# A minibinder against a bacterial corrinoid adenosyltransferase

A tyrosine stood out from one helix of this bacterial corrinoid adenosyltransferase, and the starting design, a 66-residue minibinder, wrapped a loop around it. The structures described here were computed, and every effect on binding was judged from a predicted complex rather than measured.

Target sequence: MSIVTATGDQGQTSLFSGERVWKDDPRVEAYGCLDELDAHVADARHLVQDARVREILEQIQNQLGRVMGQLASRSAAFPKAITTADVQELTSLIRSLEEKTPLHGLVVIGSLPASAKLDICRTIARRAERRIVSLARAESVAEELLQYVNRLSDLFFILARGLEAAEGAIRYKQ

Starting binder: SVNTDNYTEDQKRTFEKLKQIIKEKKDKGEEVNVDTVFDEFLLRYKHNLYIGVDYGELKKAVEQLV

Here is the predicted structure of the unmutated complex.
């Protein structure tokens, strides 16, 4: 008897539960993108020398756990759902970082290893946002959740520029 | 006690994890409420969540145990 079951080969997941979902289900896709983002944020955290930036990235990983739980939940009453206050706190953080790193033109990204990794996080956050928009076309999605993920790409962008600025490494497009 | 007769298998497995966290926190004398229990749950399990679990129902169930 073969040990290969092939049950997942037809694009379904959830082999041991009472509920089956397709692997390309918008909720599965959105959750998977945030899981991927969390792993890349962890990688970025190890590349960054600045203690404050490492702390910010760790805090974002905690918040990503709430985003992932909310995306996994069938009910809107998820206990640790992202709130308006969470969105405002992230927005205020971004604005404070922008004040510390005024930009003078279009940036050529990725001038440091750590900043390049943060720009990768930025692009993954943008893909995660697109997956949540796809989910929102099929199901109700909390506005704060989408707003929070939208802000994440802005955070990663300005963190990357801040690291470059601290080392005199910002490059501008001519 | 919490009635789980209408829970899916994933719902039951998730509830067992929450009960274990409650027990561990009580045994250690840590603060036990919905917020602290779900914070710990996400810390442990955010990468291995079952999709489609009814966390609103689980919140109610946890409220009865804390």
């Amino acid at each position: 008897m073969s040990i290969v079951t092939a049950t997942g080969d037809q694009g379904q997941t959830s082999l041991f539960s009472g509920e089956r979902v397709w692997k390309d289900d918008p909720r599965v896709e959105a959750y998977g993108c945030l899981d991927e983002l969390d792993a890349h944020v962890a990688d970025a955290r190890h590349l960054v020398q600045d203690a404050r930036v490492r702390e910010i990235l760790e805090q974002i990983q905690n918040q990503l756990g709430r985003v992932m739980g909310q995306l996994a939940s069938r009910s809107a009453a998820f206990p640790k759902a992202i709130t308006t206050a969470d969105v405002q706190e992230l927005t205020s953080l971004i604005r404070s970082l922008e004040e510390k790193t005024p930009l003078h033109g279009l940036v050529v990204i990725g001038s440091l290893p750590a900043s390049a990794k943060l720009d990768i996080c930025r692009t993954i956050a943008r893909r995660a946002e697109r997956r949540i928009v796809s989910l929102a076309r099929a199901e109700s999605v909390a506005e704060e959740l989408l707003q929070y993920v939208n802000r994440l790409s802005d955070l990663f962008f300005i963190l990357a520029r801040g690291l470059e600025a601290a080392e005199g490494a910002i490059r501008y497009k001519q | 006690s919490v009635n789980t007769d209408n829970y899916t298998e994933d719902q039951k497995r998730t509830f067992e994890k929450l009960k274990q966290i409650i027990k561990e926190k009580k045994d250690k004398g840590e603060e036990v409420n919905v917020d602290t229990v779900f914070d710990e749950f996400l810390l442990r399990y955010k990468h291995n969540l079952y999709i489609g679990v009814d966390y609103g129902e689980l919140k109610k169930a946890v409220e009865q145990l804390v």

The binder's loop, K46 to D54, ran from the target's Y31 and D38 to its A72 and R74. The binder's second and third helices met the target's F78, P79 and K80, while its first helix lay near the target's S17 and E19. Each mutant was compared with the parent, meaning the best design up to that point. Substitution positions always refer to the binder.

## The face around the target's P79

The first mutant changed E to Y at position 9, F to Y at position 38 and K to R at position 59. E9 had no stable contact, F38 rested on the target's P79 and K80, and K59 on its P79. Predicted binding was far weaker, and no reliable complex emerged. An added hydroxyl may have suited the proline's nonpolar surface poorly, though no substitution was tested alone.

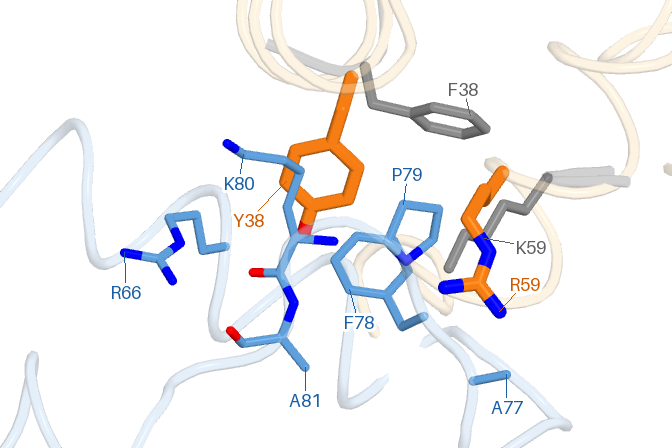
F to Y at position 38 and K to R at position 59, overlaid on the parent's pose near the target's P79 and K80, with old side chains gray, new ones orange and target residues blue. Here and below, any dashes link polar atoms that lie close in one sampled model; the text follows the consensus of the predictions, so the two can differ.

Next came E to F at position 9, D to N at position 54 and Y to I at position 55. D54 grazed the target's R74 and S75, and Y55 lay against its S73 and F78. The modelled interaction became much weaker, with no dependable pose. A branched isoleucine may have been a poor replacement for a ring beside F78.

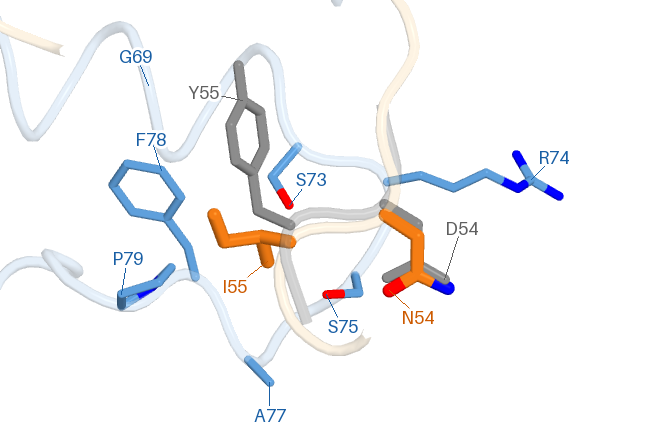
Y to I at position 55 and D to N at position 54, overlaid on the parent's pose near the target's S73, R74 and F78.

Another mutant combined K to I at position 46, G to F at position 52 and Y to S at position 55. K46 formed a salt bridge with the target's D38 and hydrogen-bonded to the backbone of its Q61; G52 paired backbone to backbone with its A72. The set was expected to reduce affinity sharply. No position could be confidently assigned to the binder, which had lost a charge, a flexible glycine and a ring at once.

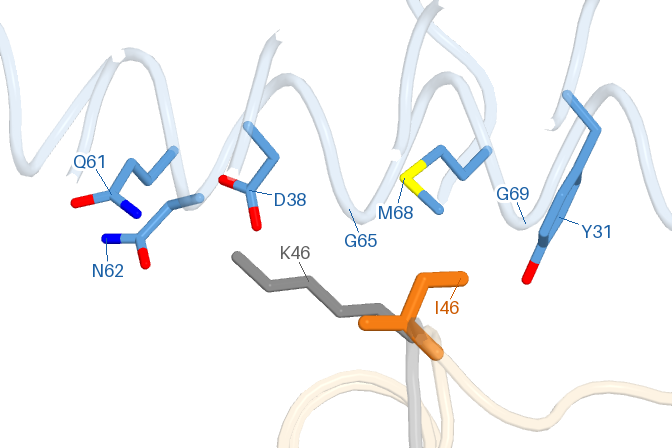
K to I at position 46, near the target's Y31, D38 and Q61.

F to R at position 38, the ring on the target's P79, was paired with G to A at position 56, which brushed the target's S75 and A77. This mutant was predicted to bind far more weakly, and its placement was uncertain. Arginine would have brought positive charge beside the target's K80, a plausible source of repulsion.

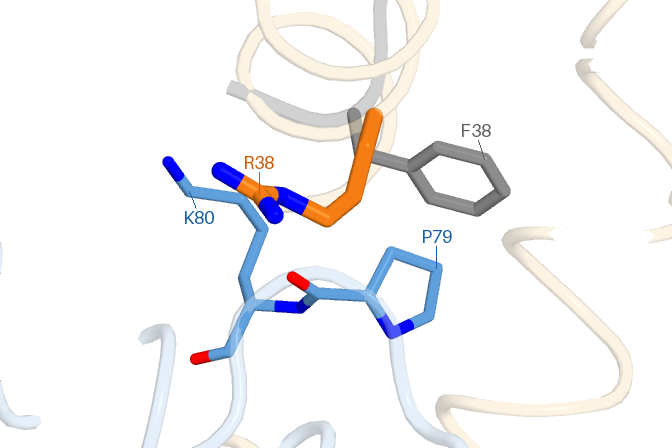
F to R at position 38, overlaid on the parent's pose beside the target's P79 and K80.

The same ring was replaced by F to N at position 38, along with R to F at position 13, which had no lasting contact, and G to A at position 52, the partner of the target's A72. Predicted affinity fell steeply, leaving no trustworthy pose. Asparagine offered little nonpolar surface, and even a methyl group at 52 might have strained a turn suited to glycine.

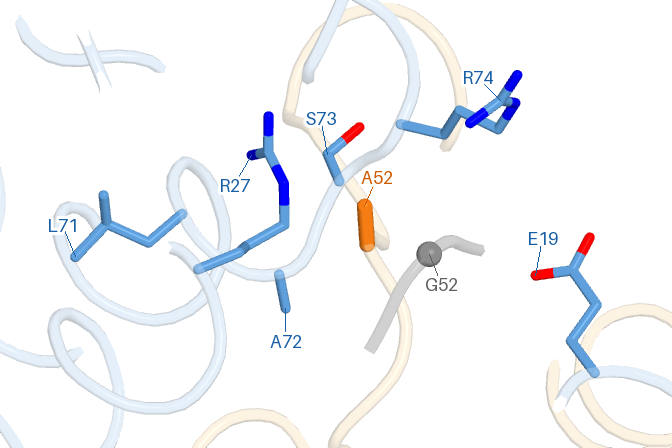
G to A at position 52, overlaid on the parent's pose near the target's R27, A72 and R74.

## The rim near the target's S17 and the charges at its K80

R to K at position 13, away from the target, was tried with Y to I at position 50, which only skimmed the target's A72. Predicted binding was essentially unchanged, so the parent was kept. K13 still made no steady contact and I50 still skimmed A72, suggesting that this parent depended on neither original side chain.

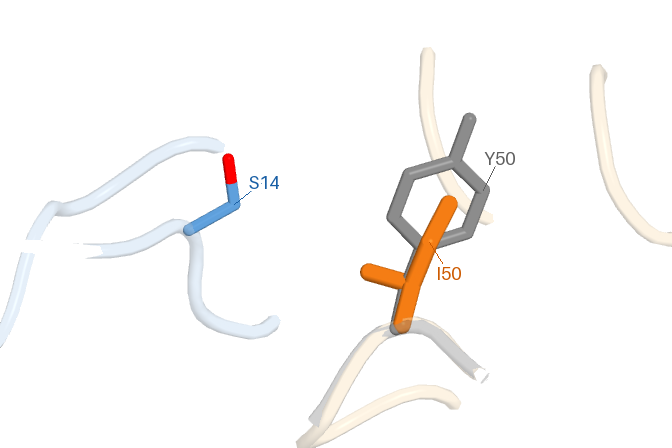
Y to I at position 50, near the target's S14.

The following mutant carried D to N at position 10 and D to E at position 39. D10 lightly touched the target's S17, and D39 formed a salt bridge with its K80. The pair was expected to reduce affinity greatly, and no convincing complex formed. Both changes were conservative, so either the reach of the acid at 39 or the charge at 10 may have mattered.

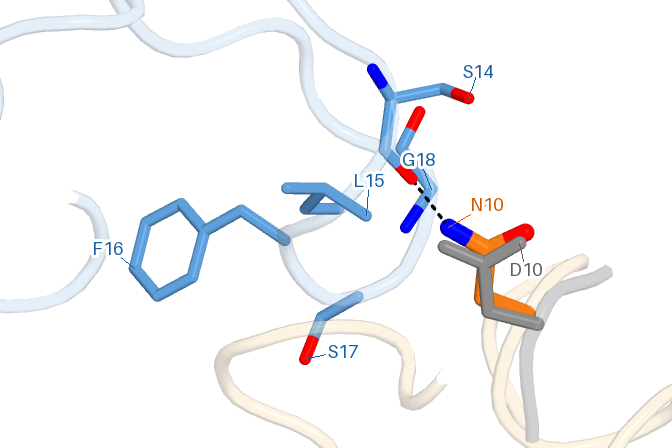
D to N at position 10, near the target's F16, S17 and G18.

D to Y at position 39 replaced that partner of K80, while D to M at position 54 replaced the acid near the target's R74. The modelled interaction weakened drastically, with the binder's position unresolved. Removing two negative charges from a positively charged stretch of the target was a likely cause.

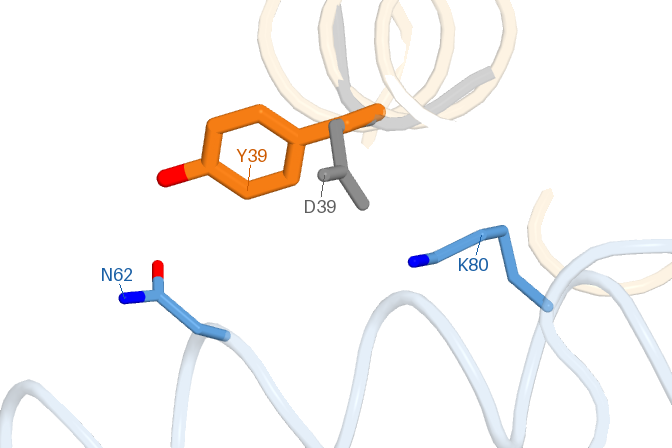
D to Y at position 39, overlaid on the parent's pose near the target's N62 and K80.

## The hydrophobic contacts of the second helix and loop

L to F at position 42 was combined with Y to M at position 55. L42 nestled among the target's G65, R66, F78 and K80, and Y55 also touched F78. Predicted binding was much weaker, without a credible pose. Phenylalanine may have crowded the space that leucine filled, while methionine lacked the flat face of the ring.

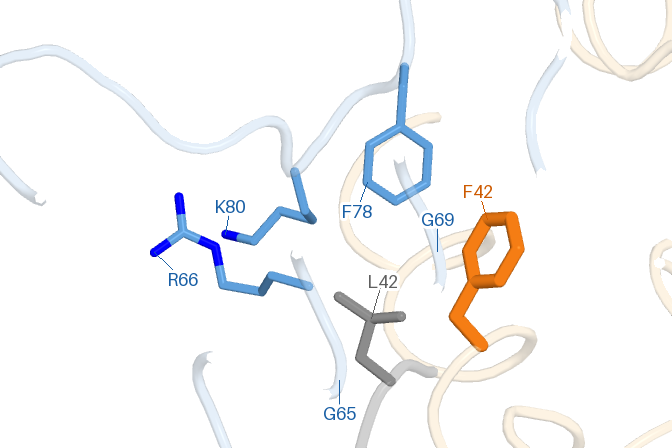
L to F at position 42, among the target's G65, R66, F78 and K80.

The next substitutions were F to L at position 38, over the target's P79, and I to V at position 51, which contacted the target's R27, V28, Y31 and A72. The mutant was predicted to bind much more weakly and could not be placed reliably. Both new side chains were nonpolar but smaller, hinting that shape mattered as well as hydrophobicity.

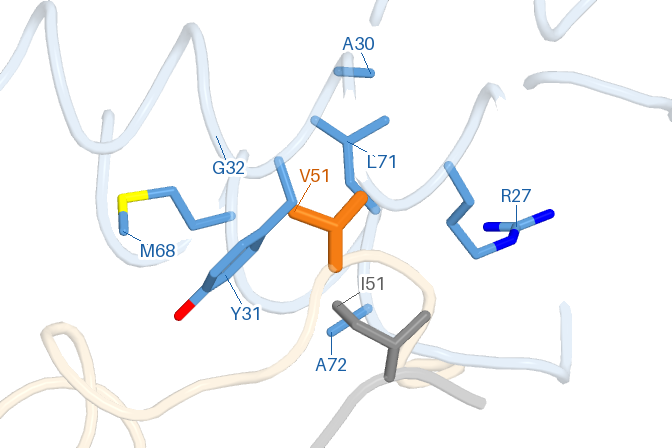
I to V at position 51, overlaid on the parent's pose near the target's R27, Y31 and A72.

One mutant joined D to R at position 35, L to P at position 42 and N to Q at position 48. The binder's D35 paired with the target's K80, L42 lay against its G65 and F78, and the backbone of N48 bonded to its Y31. A large loss of affinity was predicted, and no settled pose appeared. The charge reversal probably repelled K80, and proline could have distorted the helix.

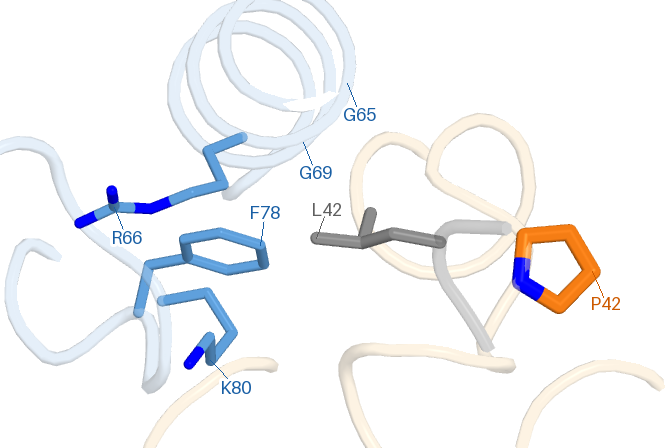
L to P at position 42, overlaid on the parent's pose near the target's G65, F78 and K80.

## The margins and the stretch along the target's R74

E to Y at position 9 returned, with Y to M at position 50 and G to H at position 56. E9 had no steady partner, Y50 grazed the target's A72, and G56 its S75 and A77. The modelled interaction was far weaker and its geometry uncertain. Such faint contacts explained little, although histidine may have been too bulky at 56.

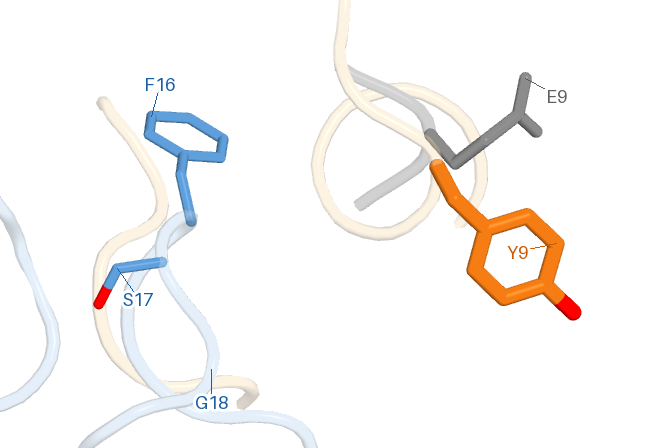
E to Y at position 9, near the target's F16, S17 and G18.

K to M at position 25 and L to K at position 43 altered two residues with no stable target contact. Together they were expected to enhance affinity, and this mutant became the parent. Neither new residue engaged the target, so contacts did not explain the gain; an effect on the binder's own fold was one possibility.

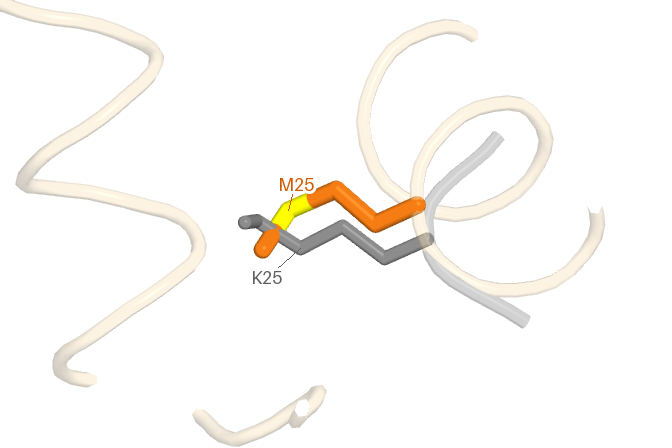
K to M at position 25, with no target residue close enough to be drawn.

This parent received Q to L at position 11, L to I at position 49 and Y to F at position 55. Q11 brushed the target's R74, L49 rested on its Y31 and A72, and Y55 on its S73 and F78. Predicted binding was weaker, and the mutant was set aside. I49 and F55 kept the old contacts, but L11 lost touch with R74, and the backbone of the binder's H47 lost its bond to Y31. Branching at 49 may have shifted the loop.

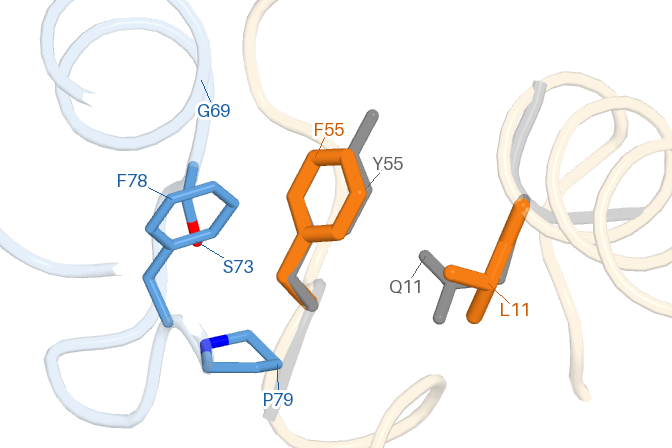
Y to F at position 55 and Q to L at position 11, with the parent overlaid on the new pose near the target's S73, F78 and P79.

Q to D at position 11 and D to Q at position 54, both at the fringe of the target's R74, accompanied I to L at position 51, beside its Y31. The combination was predicted to bind more weakly and was not kept. Q54 hydrogen-bonded to R74, and new bonds linked the binder's backbone to the target's A72 and S75. However, D11 made no steady contact, and L51 traded the target's R27 for its L15. Extra hydrogen bonds apparently did not offset the altered packing or charge placement.

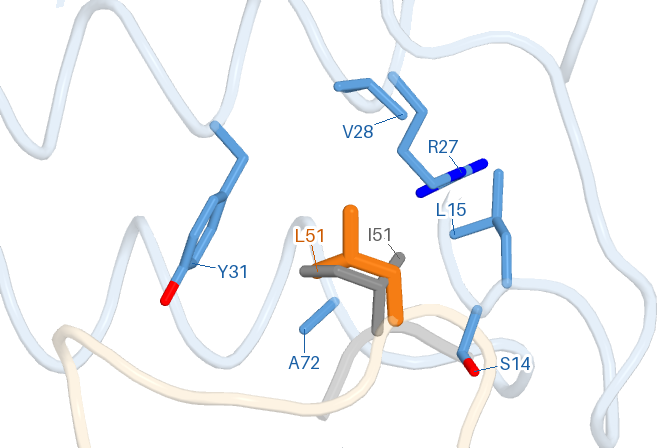
I to L at position 51, among the target's L15, R27, V28, Y31 and A72.

A further mutant carried K to D at position 46, L to V at position 49 and K to R at position 59. The old residues contacted the target's D38, Y31 and P79, respectively. Predicted affinity dropped sharply, and no reliable complex remained. Aspartate at 46 would have faced the target's D38, probably turning attraction into repulsion.

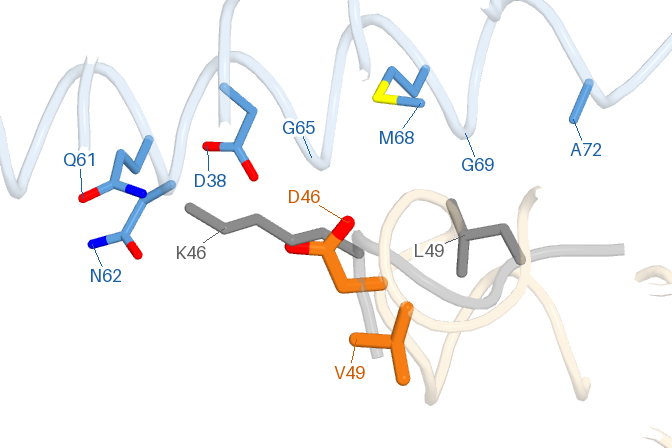
K to D at position 46 and L to V at position 49, near the target's D38, Q61 and A72.

Q to E at position 11, near the target's R74, was paired with K to G at position 59, which lay on its P79. The modelled interaction grew stronger, making this the new parent. E11 formed a salt bridge with R74, plausibly because glutamate had the reach that aspartate lacked. G59 scarcely met P79, but the binder's V34 now packed there, and its D54 engaged the target's R74 and S75. Either substitution could have contributed.

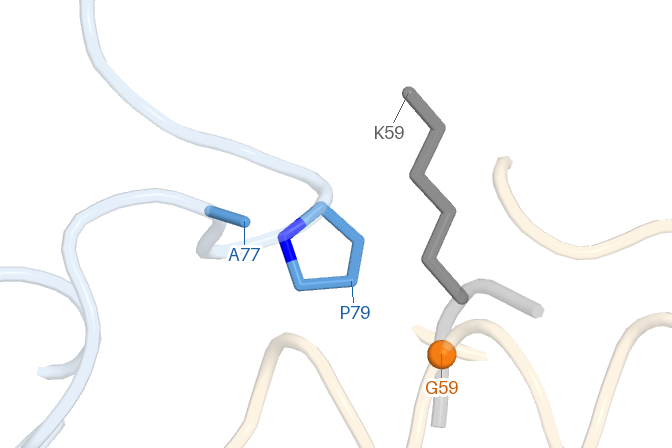
K to G at position 59, near the target's A77 and P79.

R to K at position 13 and Y to F at position 55 were revisited with K to E at position 60. Of the old residues, only Y55 held steady contacts, with the target's S73 and F78. The mutant was predicted to bind more tightly and replaced the parent. F55 kept its packing and gained a backbone hydrogen bond to S73, while K13 and E60 made no stable contact. Because F55 had also appeared in a mutant with weaker predicted binding, the hydroxyl seemed dispensable, but its removal could not be credited with the gain.

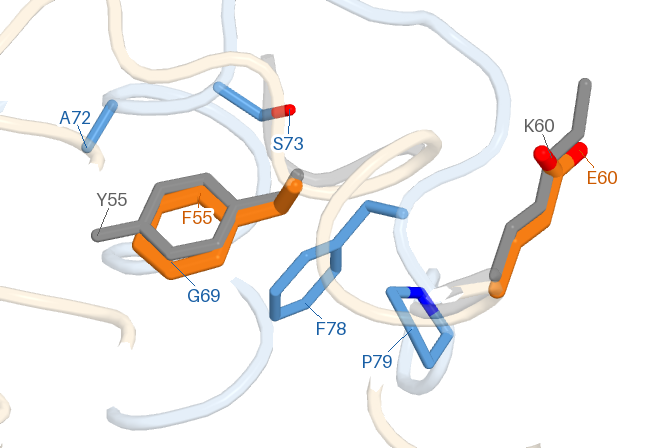
Y to F at position 55 and K to E at position 60, near the target's S73, F78 and P79.

## The complete interface

That mutant was the best overall, with a confidently modelled interface and far stronger predicted binding than the start. It carried E11, K13, M25, K43, F55, G59 and E60.

Final binder: SVNTDNYTEDEKKTFEKLKQIIKEMKDKGEEVNVDTVFDEFLKRYKHNLYIGVDFGELGEAVEQLV

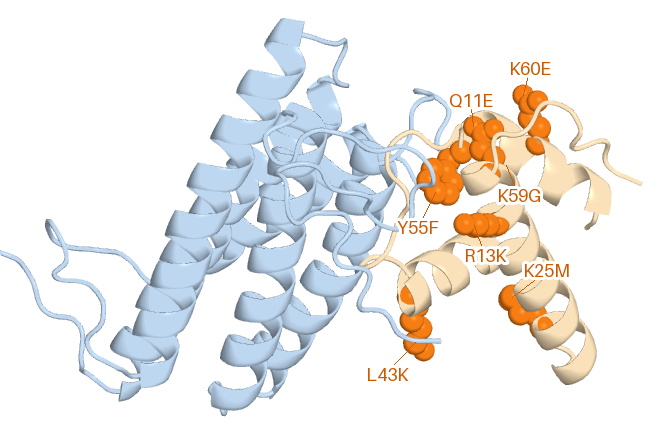
The whole final complex, with the target pale blue, the binder pale orange and the side chains that differ from the start as orange spheres.

The predictions favored an intact binder loop, with its backbone from 46 to 49 bonded to the target's Y31 and that of G52 and V53 bonded to its A72 and R74. They favored lysine at 46 and histidine at 47 facing the target's D38, and leucine at 49 and isoleucine at 51 against its Y31. Around the target's F78 and P79, the preferred binder residues were phenylalanine at 38, leucine at 42 and an aromatic ring at 55.

Acids suited the target's basic residues: aspartates at binder positions 35 and 39 for K80, and glutamate at 11 and aspartate at 54 for R74. At the rim, the binder's D10 and Y50 ended up against the target's S17.

The predictions argued against reversing paired charges, reshaping the hydrophobic contacts, enlarging the glycines at 52 and 56, or placing an aromatic residue at 9 or arginine at 59. Since substitutions always came in groups, these preferences remained inferences about each position.